Target, an ABM domain-containing protein from Bacillaceae: MTKPLQIFMEYKVNKEYINEYEQAMKEIIEVLPDYEATNISWYVADDQPHLYVEMFEVPTTSHYQALKKLRRSNEHAIFSKMVPLIEGGAEKIHCWAFVRKES

Starting minibinder: MYEVEFALYKINGYKIKVQDKVEFKSDDELIKKIIEIAKEKLGVDLDEESVRKAFEEEENPVDDGLIISDKKGNNWILVIAFLGELN

All structures and binding outcomes below were predicted computationally, and none was measured.

## V79N

V79N greatly weakened predicted binding. Val79, on the binder's fourth strand, had rested against target Ser62 and His63, and with asparagine there the binder could not be placed reliably. A polar amide probably suited this close-packed spot poorly. The starting design remained the template.

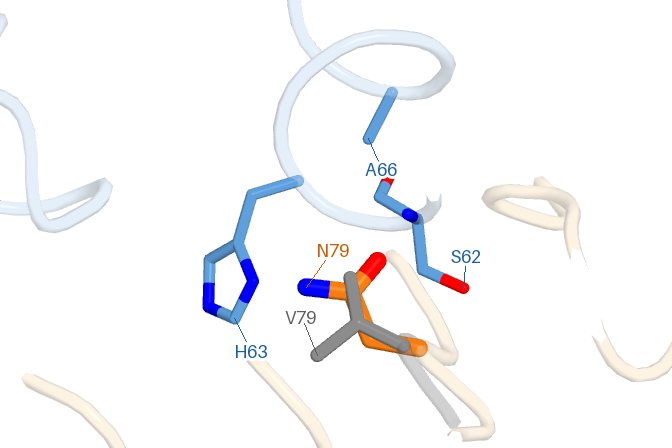
V79N beside target Ser62, His63 and Ala66, with the old side chain gray, the new one orange and target residues blue. Dashes in these pictures mark polar contacts in a single prediction; only those that persist from model to model count as bonds in the text.

## Y14G

The Y14G variant was predicted to bind far more strongly than the template. Binder loop residue Tyr14 had made no lasting contact, and glycine only grazed target Asp34, which now lay against binder Tyr9 in place of Lys15. These small changes hardly explained the gain, though glycine may have let the loop bend more comfortably. This variant became the template.

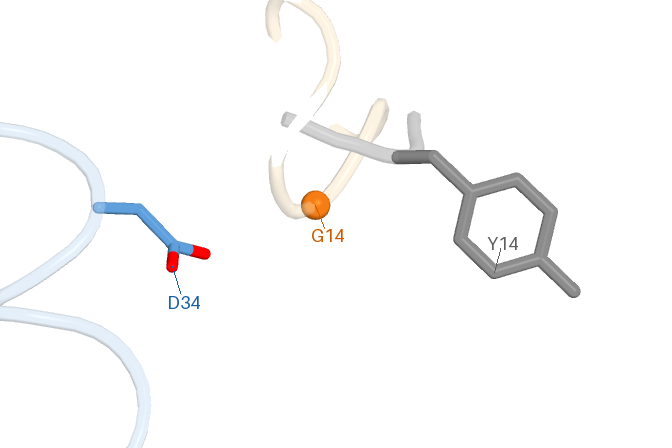
Y14G beside target Asp34.

## Y9R

Y9R was evaluated next, and the modelled binder was much looser than the template. Tyr9, on the binder's first strand, had nestled against target Asp34, Tyr35, Glu36 and His63, hydrogen bonding to Glu36 and His63. Arginine gave no dependable complex, suggesting that a positive charge could not replace the ring, even with acidic residues nearby.

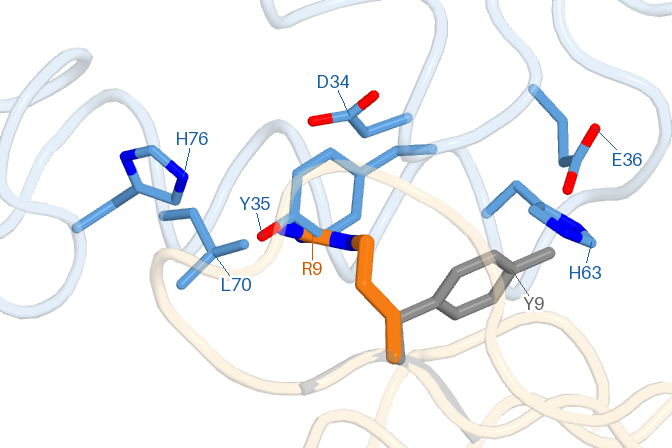
Y9R laid onto the template's pose, near target Asp34, Tyr35, Glu36 and His63.

## Y9H and K17N

The mutations were Y9H and K17N, and the predicted hold on the target was far looser. No trustworthy binding arrangement emerged. The smaller side chains may have fallen short of binder Tyr9's site and of target Glu36, the salt-bridge partner of Lys17 on the binder's second strand. Their separate effects were unknown.

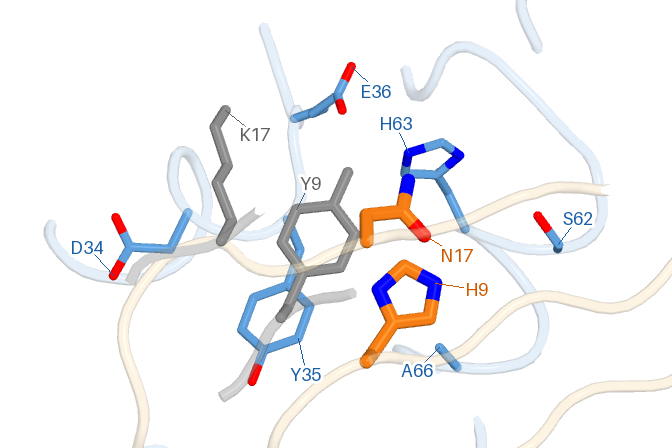
Y9H and K17N near target Asp34, Tyr35, Glu36 and His63.

## Y9F and G65A

With Y9F and G65A engineered in, the binder was predicted to be a looser partner. Its Phe9 met target Tyr35, Ser62, His63 and Ala66 but lacked the hydroxyl for tyrosine's hydrogen bonds. On the binder's third strand, Ala65 lost the backbone hydrogen bond that glycine had made to target Lys69. The whole binder shifted, and neither mutation could be blamed alone.

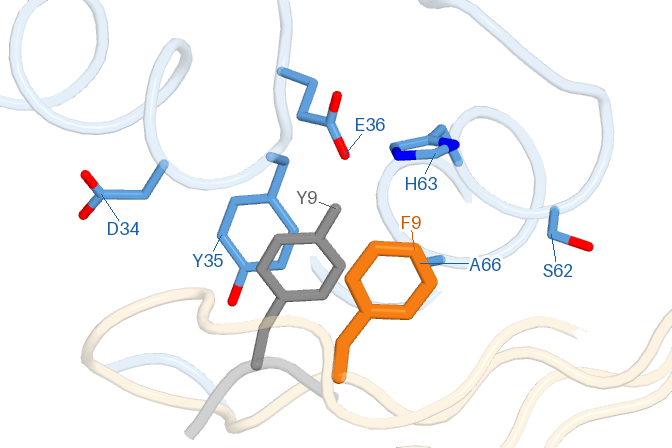
Y9F near target Tyr35, Glu36, Ser62, His63 and Ala66.

## G65R and I67V

Built from the template, the variant with G65R and I67V was by far the weaker predicted binder. Binder Gly65 had bonded through its backbone to target Lys69, while binder Ile67 had only brushed target Glu75. The variant found no convincing fit, possibly because arginine brought bulk and like charge close to that lysine.

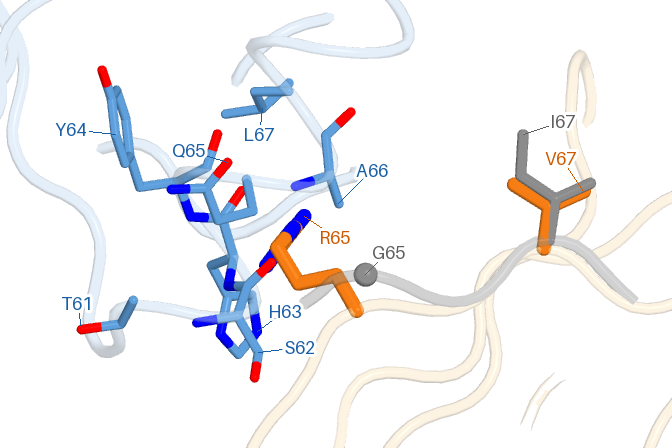
G65R and I67V laid onto the template's pose, near target Ser62, Gln65 and Ala66.

## D63T and G65Y

D63T with G65Y sharply weakened computed binding. In the binder, Thr63 lost aspartate's faint loop contacts, and Tyr65 leaned on target Gln65, Ala66 and Lys69 without glycine's backbone hydrogen bond. The salt bridge from binder Asp64 to target Lys69 also disappeared. The large ring may have propped the strand away from the target helix.

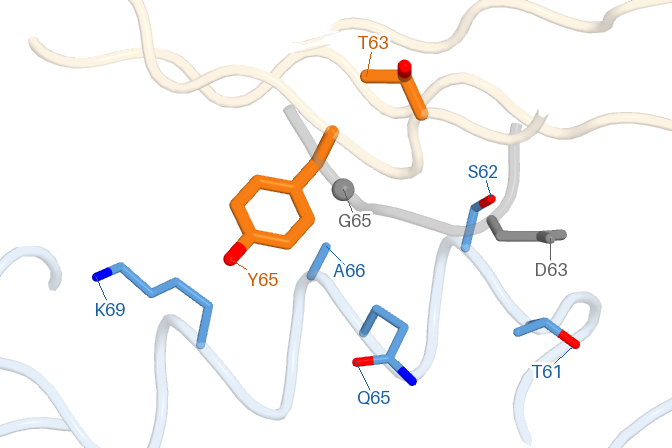
G65Y and D63T near target Ser62, Gln65, Ala66 and Lys69.

## V62H and I67N

The variant carrying V62H and I67N was a much weaker predicted binder than the template. Binder Asn67 gained a hydrogen bond to target Glu75, but binder His62 lost valine's backbone bond to target Ser62, and binder Asp64 no longer paired with target Lys69. The losses along the helix apparently outweighed the new bond.

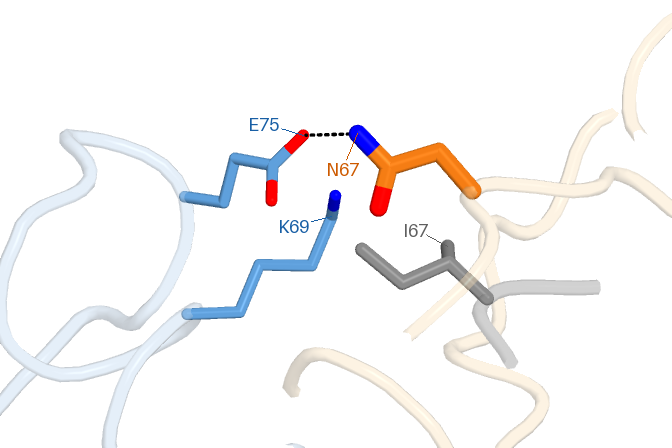
I67N near target Lys69 and Glu75.

## K17H and D64Y

K17H and D64Y were evaluated together and gave a looser modelled binder. Binder His17 held target Glu36 by a hydrogen bond in place of a salt bridge. Binder Tyr64 made no persistent contact, giving up aspartate's backbone bond to target Ser62 and its salt bridge to target Lys69. Losing either charge pair could have contributed.

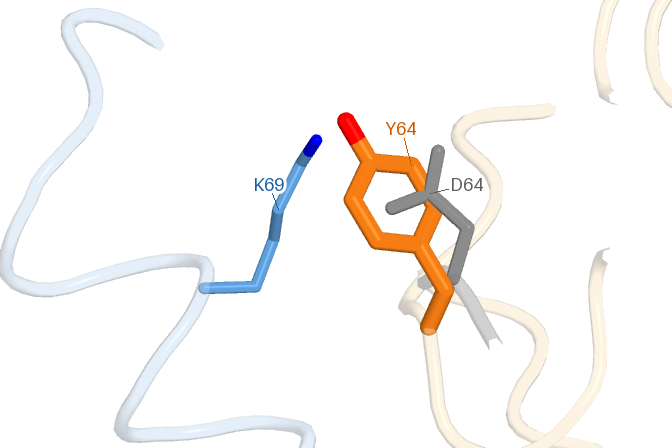
D64Y near target Lys69, with the old binder laid onto the new pose.

## A7W and D63N

The mutations were A7W and D63N, and the predicted hold was tighter. On the binder's first strand, Ala7 had made no stable contact, whereas tryptophan reached target Glu36, Thr60 and His63. Binder Asn63, like aspartate, only skimmed the surface, and binder Lys17 gained a hydrogen bond to the backbone of target Asp34. The added aromatic packing was a plausible cause, though neither mutation was tested alone. Both entered the template.

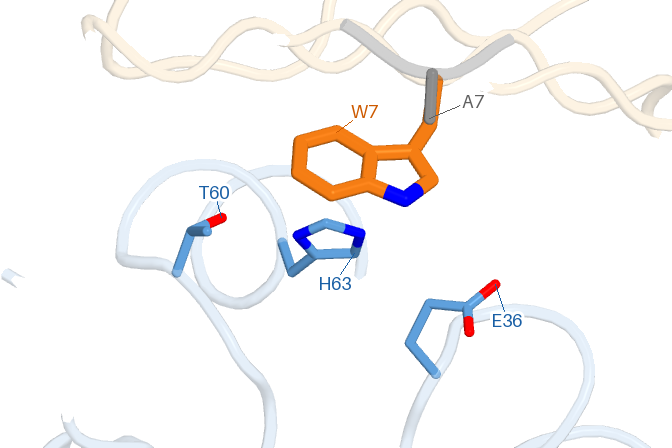
A7W near target Glu36, Thr60 and His63.

## Y9F

With Y9F alone engineered in, the binder was expected to be a far looser partner. Phenylalanine still lay against target Asp34, Tyr35 and His63, but the hydrogen bonds to target Glu36 and His63 were gone. Binder Lys15 and Lys17 also lost their polar links to target Asp34. The hydroxyl therefore seemed to help position this whole region.

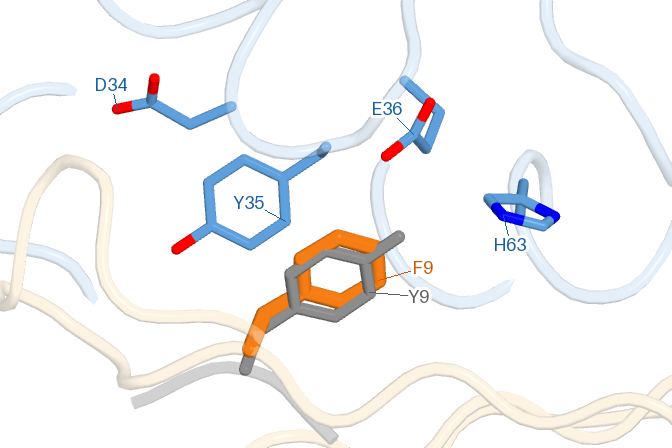
Y9F near target Asp34, Tyr35, Glu36 and His63.

## Y9F and I77V

The variant with Y9F and I77V, built from the same template, was the weaker binder in the prediction. Binder Phe9 again lacked tyrosine's hydrogen bonds. On the binder's fourth strand, the shorter Val77 kept isoleucine's contact with target Leu70 but lost target Ala66. The contacts did not explain why the pair cost less than Y9F alone.

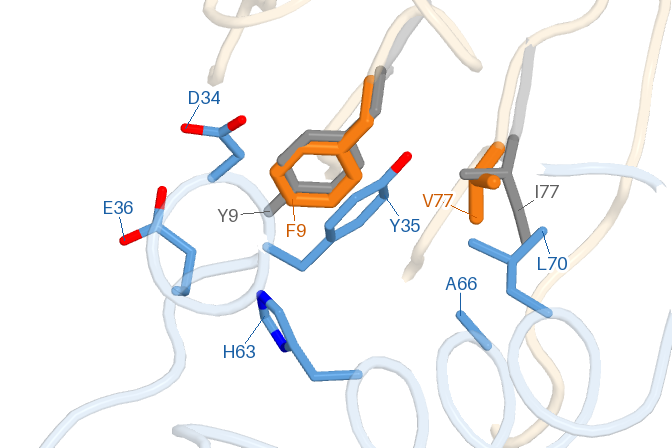
Y9F and I77V near target Glu36, His63, Ala66 and Leu70.

## G65L

G65L weakened predicted binding. Leucine pressed against target Ala66, Lys69 and Leu70 but forfeited the backbone hydrogen bond to Lys69. Binder Asn12 also lost contacts with target Glu75 and His76. A side chain this large probably disturbed the fit by more than its packing repaid.

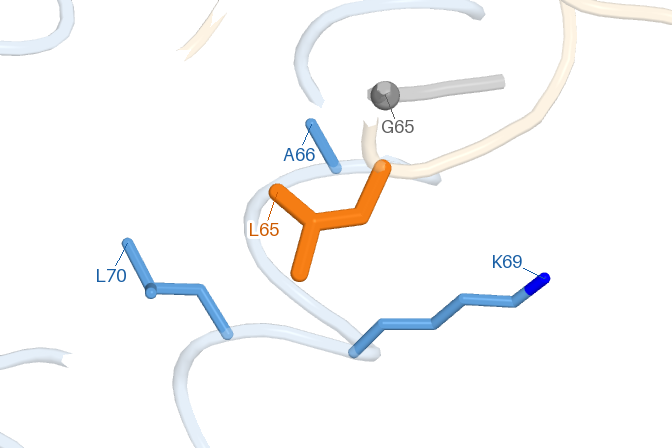
G65L near target Ala66, Lys69 and Leu70.

## N75D

The N75D variant was about level with the template in computed binding. Asn75, on the binder's fourth strand, had hydrogen bonded to target Glu75, while aspartate engaged nothing consistently. That bond appeared dispensable, and the template was kept.

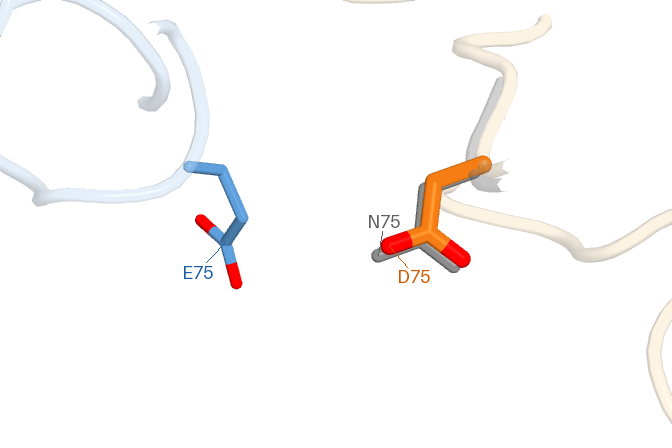
N75D beside target Glu75.

## I77L

When I77L was evaluated, the binder was predicted to be about as tight as the template. Leucine kept contact with target Ala66 and traded target Leu70 for Tyr35. This hydrophobic patch seemed to accept either shape, and the template retained isoleucine.

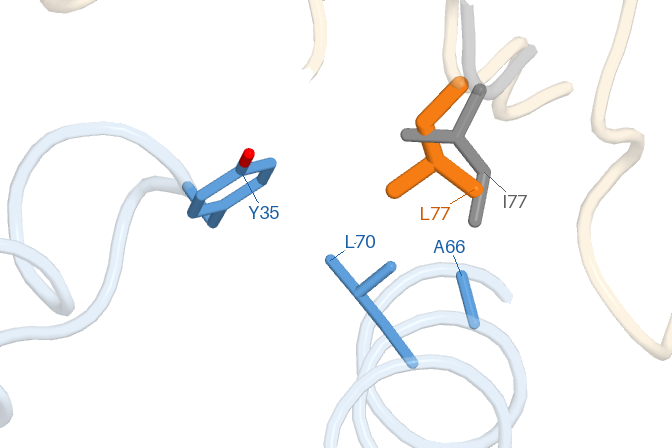
I77L near target Tyr35, Ala66 and Leu70.

## I77K

The mutation was I77K, and the modelled hold was far looser. Isoleucine had covered target Ala66 and Leu70, whereas lysine left the binder's placement uncertain. Burying a positive charge on a nonpolar patch near target Lys69 was the likely penalty.

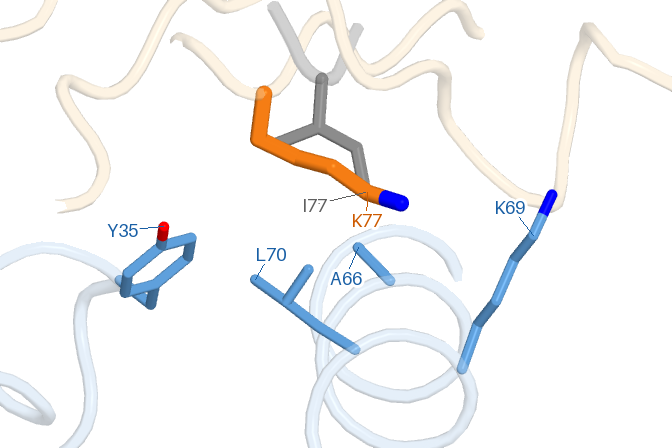
I77K near target Tyr35, Ala66, Lys69 and Leu70.

## G65A and N75K

With G65A and N75K engineered in, the binder became a tighter predicted partner. Its Ala65 tucked against target Gln65 and Ala66 while keeping the backbone bond to target Lys69, which it had lost alongside Y9F in an earlier template. Binder Asn63 and Asp64 took over from Val62 in backbone bonding to target Ser62. Binder Lys75 lost asparagine's hydrogen bond and only grazed target Glu75. A snug methyl group, charge attraction or both may have helped. Both mutations were kept.

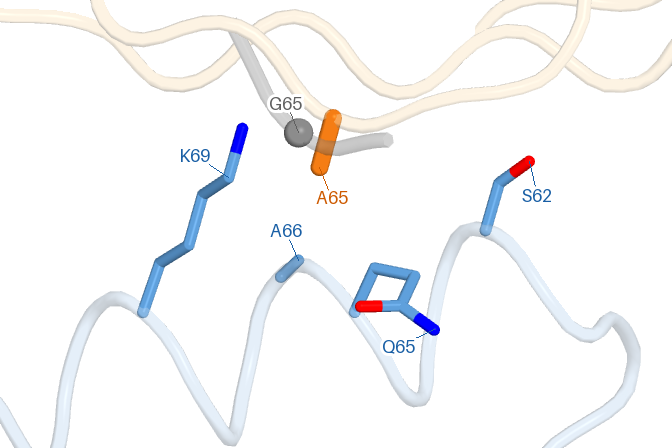
G65A near target Ser62, Gln65, Ala66 and Lys69.

## Best design

The best design carried A7W, Y14G, D63N, G65A and N75K. It had a confidently modelled interface and was predicted to bind far better than the start.

Final sequence: MYEVEFWLYKINGGKIKVQDKVEFKSDDELIKKIIEIAKEKLGVDLDEESVRKAFEEEENPVNDALIISDKKGNKWILVIAFLGELN

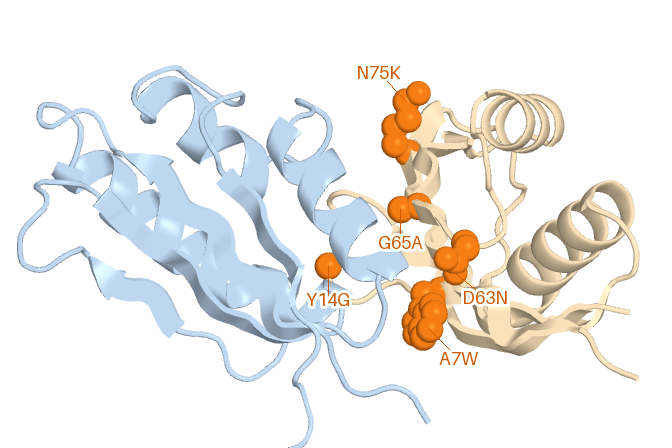
The final complex, with the target pale blue, the binder pale orange and side chains that differ from the start as orange spheres.

## What the predictions favored

On the binder's first strand, the predictions favored Tyr9, with its ring against the target and hydrogen bonds to target Glu36 and His63. Every variant replacing it fared worse. The best design extended this packing with Trp7, had glycine at loop position 14, and paired its Lys15 and Lys17 with target Asp34 and Glu36.

Along the target helix from Ser62 to Leu70, the favored binder combined backbone hydrogen bonds, an acidic Asp64 facing target Lys69, and a small alanine or glycine at position 65. Its fourth strand supplied nonpolar packing, with isoleucine or leucine at 77 and valine at 79. The predictions argued against bulk at binder position 65, charge at 77 and a polar amide at 79, and against gaining a contact at the expense of the polar bonds to target Lys69.